Nanobody mutations against a Pseudoalteromonas HMA domain

The target was an HMA (heavy-metal-associated) domain-containing protein from an unclassified Pseudoalteromonas, possibly one domain of a longer chain. The binder was a 120-residue nanobody, numbered here sequentially rather than by an antibody scheme.

Target sequence: MMKFNVANMSCDHCTAAIAKSLFALDEDAKLTFDVAHSSVSIESKLSVEEVTAAIKEAGYDASEAKVSCCSPSNSCH

Starting nanobody: QVQLQESGGGLVQAGGSLRLSCAASGSLSGMLLVGWYRQAPGKEREQVAGISIIGRTRYADSVKGRFTISRDNDTVYLQMNSLKPEDTAVYYCAASLSYTRNFAFPNAYWGQGTQVTVSS

Modelled complex:
């Protein structure tokens, strides 16, 4: 499972555009949007690079977030 | 927060048609999965139909060929044709920011329900 932080994900059209871009590449993807935290969780055959590119094609900048905020690196994104 | 309101229910004779509508207080355009459930007296709530943001649909076997789900930016519809007495139930609209291929609705927003009664 991949989780992404998505810049400027503040409106209804953002989730629609991102979802449609991802479904064009993997129609079987599992998606969960969290608009309040500007994030999307993705379970897919696509790589992190492919998902990042798909979100960028939808018009949004994205970076992968850690699935666990309490990793040994102490990074929470 | 999304609030959903169903309309279009009522009393209809067997063989008749009804069109249900579900409107959101905000917008449905960002919901990955929207659909309809129903609950008859003494039975568990069951999924009737779902439609994804890209137009993929799923129907319960008991309604295939008779019911059609559709959506636009602010509303989801359920066209119910060839109605039978066993279709009598409270029909609920549901919407989710999650999508899976099995059309599960985790953490869905729910409407309050609209009664559909089909008389013989």
């Amino acid at each position: 499972m991949m989780k992404f932080n998505v810049a400027n994900m503040s409106c209804d059209h953002c989730t629609a555009a991102i979802a449609k871009s991802l479904f064009a590449l993997d129609e079987d993807a599992k998606l969960t949007f969290d608009v309040a935290h500007s994030s999307v969780s993705i379970e897919s055959k696509l790589s992190v690079e492919e998902v990042t590119a798909a979100i960028k094609e939808a018009g949004y900048d994205a970076s992968e977030a850690k699935v666990s905020c309490c990793s040994p690196s102490n990074s929470c994104h | 927060q999304v609030q959903l309101q169903e309309s279009g229910g009522g009393l209809v004779q067997a063989g008749g048609s009804l069109r249900l509508s579900c409107a959101a207080s905000g917008s449905l355009s960002g919901m990955l999965l929207v659909g309809w459930y129903r609950q008859a007296p003494g039975k568990e709530r069951e999924q009737v139909a779902g439609i994804s943001i890209i137009g993929r649909t799923r129907y319960a076997d008991s309604v295939k060929g008779r019911f059609t789900i559709s959506r636009d930016n602010d509303t989801v519809y359920l066209q119910m044709n060839s109605l039978k007495p066993e279709d009598t139930a409270v029909y609920y609209c549901a919407a989710s920011l999650s999508y899976t291929r099995n059309f599960a609705f985790p953490n869905a927003y729910w409407g309050q329900g609209t009664q559909v009664t089909v008389s013989s």

The site on the target comprised a helical face (Asp12, Thr15, Ala16, Ala19, Lys20, Phe23), a strand (Lys30 to Phe33) and neighbouring loop residues (Glu27, Asp28, Ala29, Val35). Binding was never measured, and every structure and outcome here was computed. Each candidate was made from, and compared with, the best design so far, called the working design.

1. With R56W in CDR2 and L97R in CDR3, predicted binding was greatly reduced. Binder Arg56 had formed salt bridges with target Glu27 and Asp28 and a hydrogen bond to the Glu27 backbone, while binder Leu97 had paired backbones with target Phe33. The candidate could not be placed reliably. Removing a positive charge beside acidic residues was a plausible cost, but the two mutations could not be judged separately.

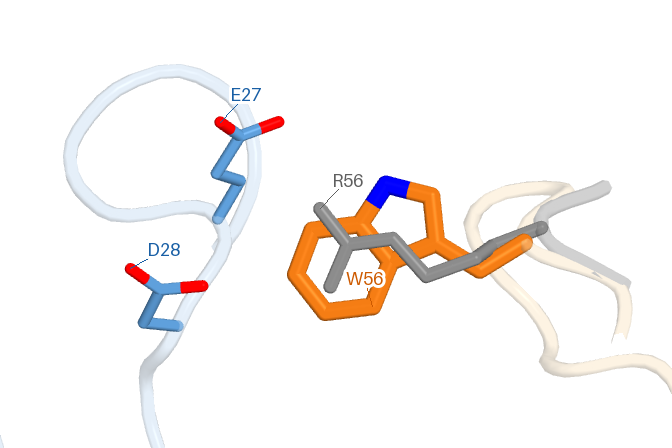
R56W laid onto the earlier design's pose near target Glu27 and Asp28, with the old side chain gray, the new one orange and target residues blue. These views use one predicted model apiece and draw its polar contacts as dashes; the description keeps to bonds found in a majority of the models.

2. L32R in CDR1 brought a large predicted loss. Binder Leu32 had rested against target Ala19, Leu31 and Phe33, and the arginine version had no dependable pose. A long, charged side chain probably suited this nonpolar patch poorly.

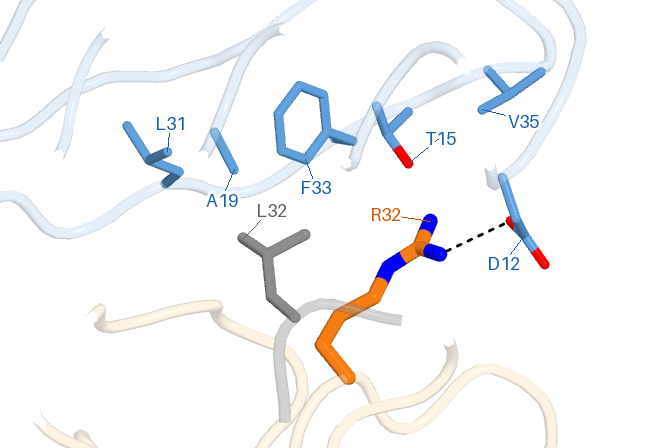
L32R with target residues including Ala19, Leu31 and Phe33.

3. P106E in CDR3 came out ahead in the prediction. Binder Pro106 had made no lasting contact, whereas glutamate formed a salt bridge with target Lys30. Binder Leu97 also gained side-chain contact with target Phe33. The new charge pair was the likeliest source of the gain, and this candidate became the working design.

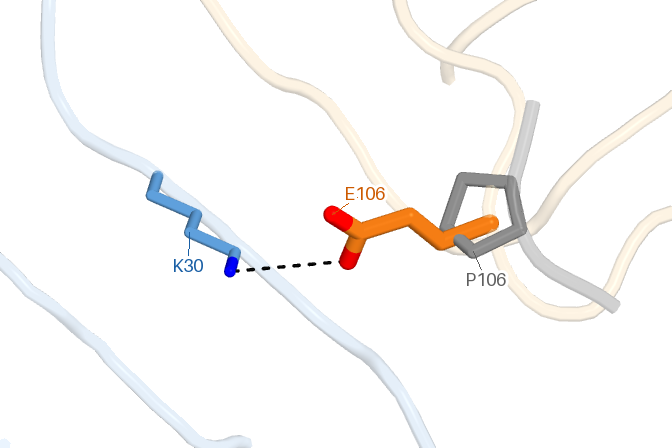
P106E with target Lys30.

4. L97M in CDR3 reduced predicted binding. Methionine kept leucine's backbone hydrogen bond and side-chain contact with target Phe33, and also reached target Val35. Elsewhere, binder Ile54 gained contact with target Lys20, while binder Leu32 lost target Ala19. These mixed changes did not clearly explain the loss.

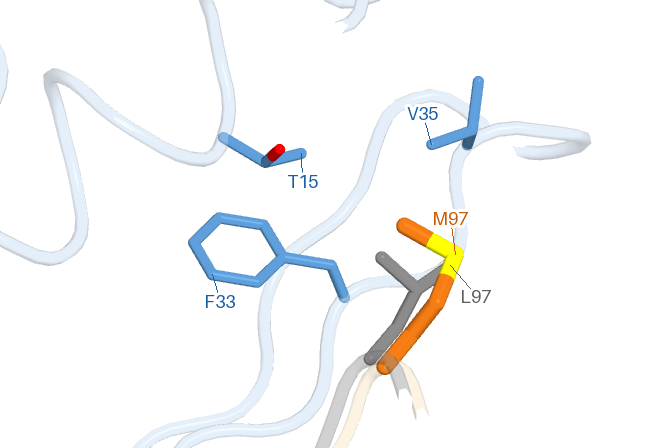
L97M with target Thr15, Phe33 and Val35.

5. G30Y in CDR1 came out behind in the prediction. The backbone hydrogen bond from this binder position to target Thr15 survived, and the tyrosine added contact with target Asp12. The contacts gave no reason for the loss, although glycine can adopt backbone shapes that strain other residues.

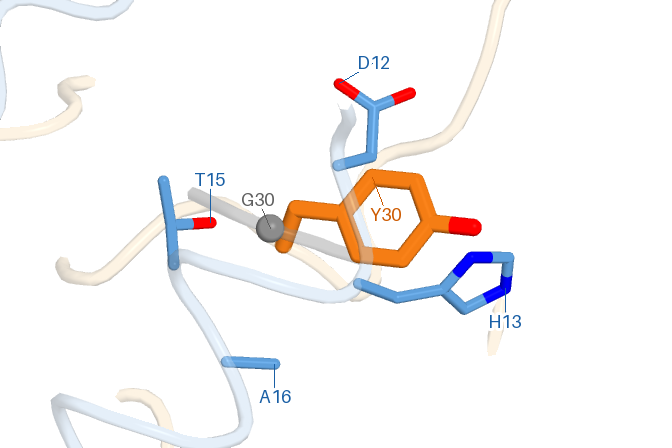
G30Y with target Asp12, His13, Thr15 and Ala16.

6. For L32M in CDR1, the predicted loss was large. Binder leucine's fit against target Ala19, Leu31 and Phe33 gave way to an uncertain placement of the nanobody. Since both methionine and arginine had fared badly, the patch seemed to need leucine's compact, branched shape as well as its nonpolar character.

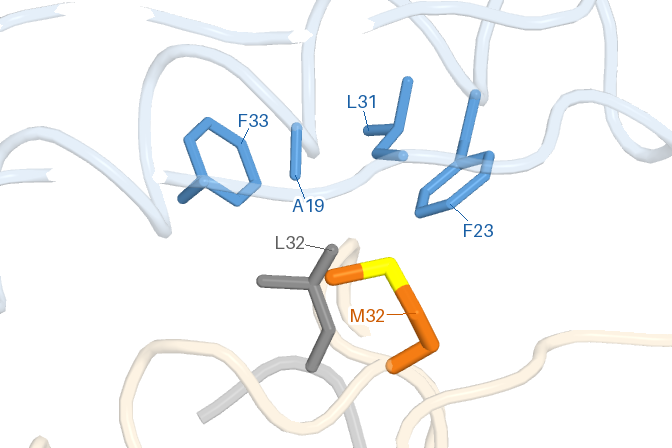
L32M with target Ala19, Phe23, Leu31 and Phe33.

7. Together, S29A in CDR1 and I54H in CDR2 improved predicted binding. Binder Ser29 had only grazed target Asp12 and Ala16, and alanine just brushed Ala16. Binder His54 kept isoleucine's contact with target Phe23, reached target Glu27 and hydrogen-bonded to its backbone. Binder Leu97 lost its side-chain contact with target Phe33. Histidine's polar ring plausibly suited this border between aromatic and polar surfaces, but neither mutation was tested alone. Both entered the working design.

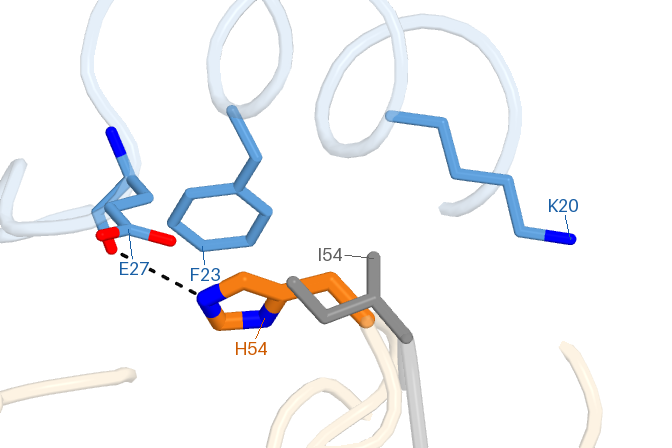
I54H with target Lys20, Phe23 and Glu27.

8. S98V in CDR3 left the candidate far behind in the prediction. Valine still touched target Thr32 but lacked the hydroxyl for serine's hydrogen bond to it. Binder Leu32 also lost target Ala19, and binder His54 and Arg56 lost their hydrogen bonds to the backbone of target Glu27. Such scattered losses suggested that the nanobody sat differently in this candidate.

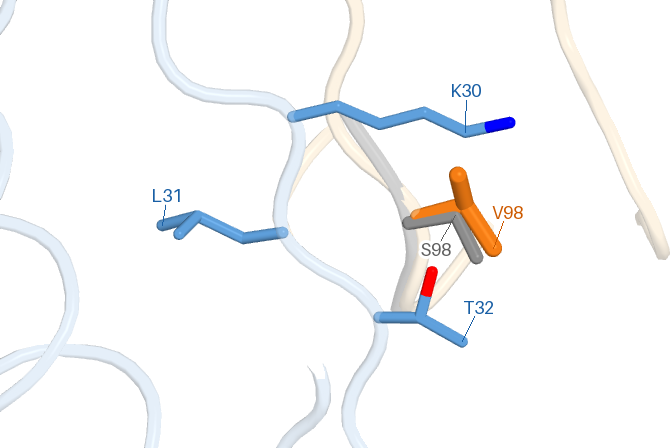
S98V with target Lys30, Leu31 and Thr32.

9. Predicted binding was sharply reduced by Y99P in CDR3. Binder Tyr99 had lain against target Phe23 and shared a backbone hydrogen bond with target Leu31, and no convincing complex emerged with proline. Proline lacks both an aromatic ring and a backbone NH, and either absence could have mattered.

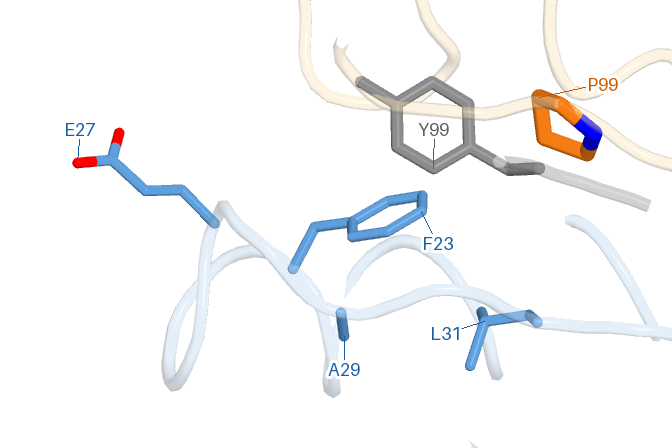
Y99P with target Phe23, Glu27, Ala29 and Leu31.

10. Y99I also gave a large predicted loss, with the pose again unresolved. Isoleucine could in principle have kept the backbone bond to target Leu31, which pointed to the loss of tyrosine's side chain beside target Phe23.

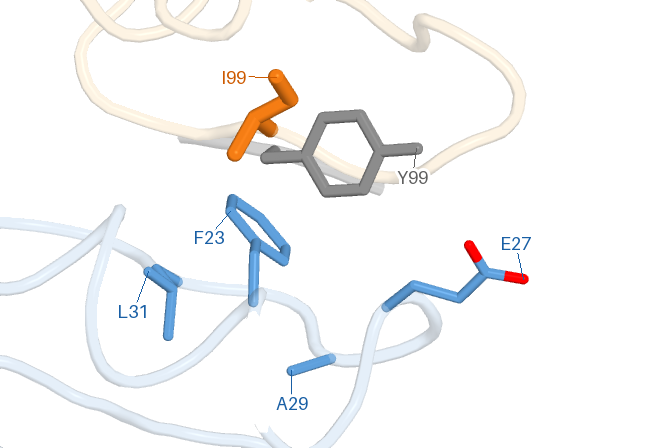
Y99I with target Phe23, Glu27, Ala29 and Leu31.

11. Y99M fell far behind in the prediction, and its placement was likewise unreliable. Even a flexible nonpolar chain did not replace tyrosine against target Phe23. All three substitutions were consistent with a need for the flat ring, though the hydroxyl's role was not tested separately.

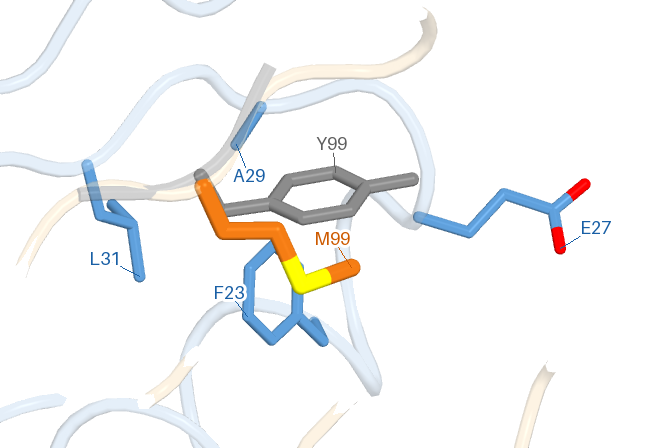
Y99M with target Phe23, Glu27, Ala29 and Leu31.

12. After I53L in CDR2, predicted binding was essentially unchanged. Binder Ile53 had touched target Ala16, Lys20 and Phe23, and leucine kept Ala16 and Lys20. This part of the helix apparently accepted either branching pattern. The working design retained isoleucine.

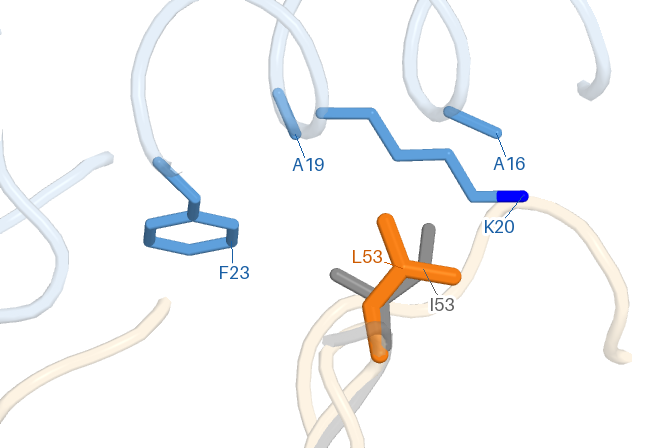
I53L with target Ala16, Ala19, Lys20 and Phe23.

13. L97I in CDR3 produced a large predicted loss. Binder Leu97 had been hydrogen-bonded to the backbone of target Phe33, but the isoleucine version found no trustworthy pose. Branching right beside the backbone may have crowded that pairing, although no contacts were available to confirm it.

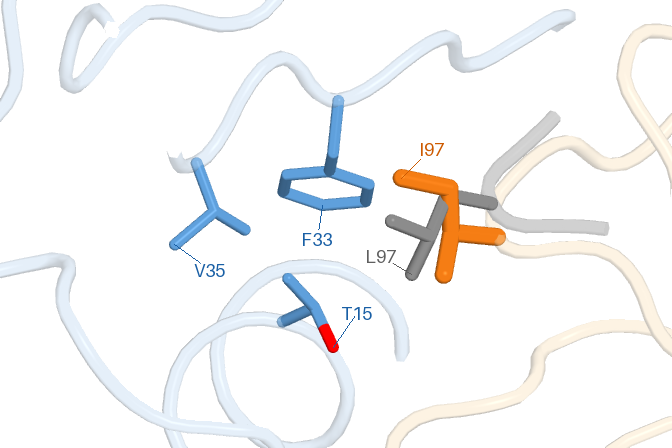
L97I with target Thr15, Phe33 and Val35.

14. T100D in CDR3 yielded a predicted gain. Both the binder's threonine and its aspartate lay against target Lys30, so the contacts alone did not explain it. No new salt bridge appeared, but a negative charge near the lysine may have helped. Asp100 joined the working design.

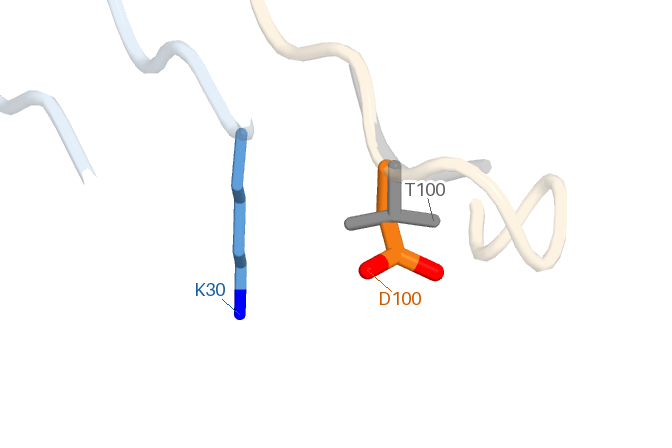
T100D with target Lys30.

15. S98V, now made alongside binder Asp100, improved predicted binding. Valine again kept contact with target Thr32 without the hydrogen bond, and Asp100 lost its contact with target Lys30. The wider losses of candidate 8 did not recur. The two candidates differed only at binder position 100, so valine's effect appeared to depend on that neighbour, for reasons the contacts did not reveal. Val98 was carried forward.

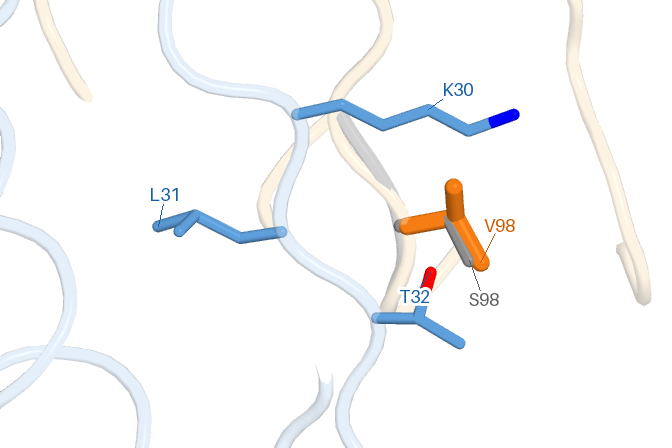
S98V with target Lys30, Leu31 and Thr32.

16. L97F in CDR3 came out about level in the prediction. Phenylalanine preserved leucine's backbone bond to target Phe33 and added side-chain contacts with target Thr15, Phe33 and Val35. There was evidently room for a ring, but the extra contact brought no clear benefit, and leucine stayed.

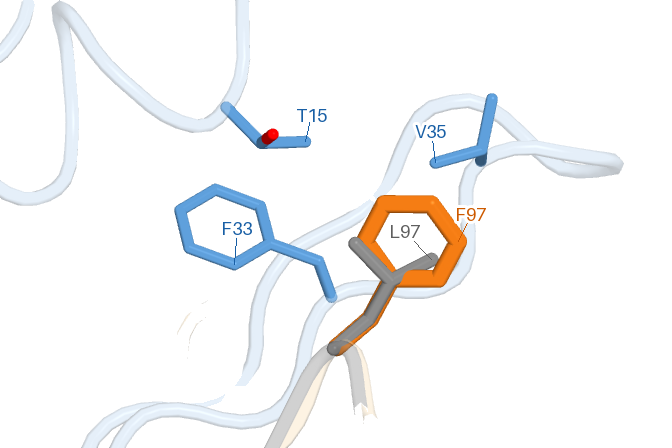
L97F with target Thr15, Phe33 and Val35.

Candidate 15 was the best overall, carrying S29A, I54H, S98V, T100D and P106E. It came out far ahead of the starting nanobody in the prediction, with a confidently modelled interface.

Final nanobody: QVQLQESGGGLVQAGGSLRLSCAASGSLAGMLLVGWYRQAPGKEREQVAGISIHGRTRYADSVKGRFTISRDNDTVYLQMNSLKPEDTAVYYCAASLVYDRNFAFENAYWGQGTQVTVSS

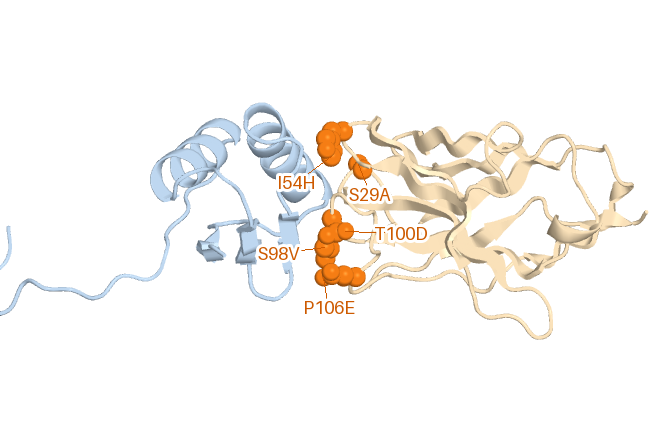
The whole final complex, with the target pale blue, the binder pale orange and side chains that differ from the start shown as orange spheres.

The predictions favored a binder that paired backbones with the target strand, through binder positions 97 and 99 to target Phe33 and Leu31, and covered the adjacent nonpolar surface. That meant binder Leu32 against target Ala19, Leu31 and Phe33, binder Tyr99 against target Phe23, and isoleucine or leucine at binder position 53 along the helix. Binder position 97 accepted leucine or phenylalanine, and glycine was preferred to tyrosine at binder position 30, beside target Thr15.

Around this core, the predictions favored complementary polar groups: binder Glu106 and Asp100 near target Lys30, binder Arg56 at target Glu27 and Asp28, and binder His54, introduced with Ala29, at the Glu27 backbone. Binder Val98 was favored only once Asp100 was present. The mutations to avoid were arginine or methionine at binder position 32, proline or aliphatic chains at 99, isoleucine or methionine at 97, and R56W combined with L97R. Extra contacts alone did not ensure a predicted gain.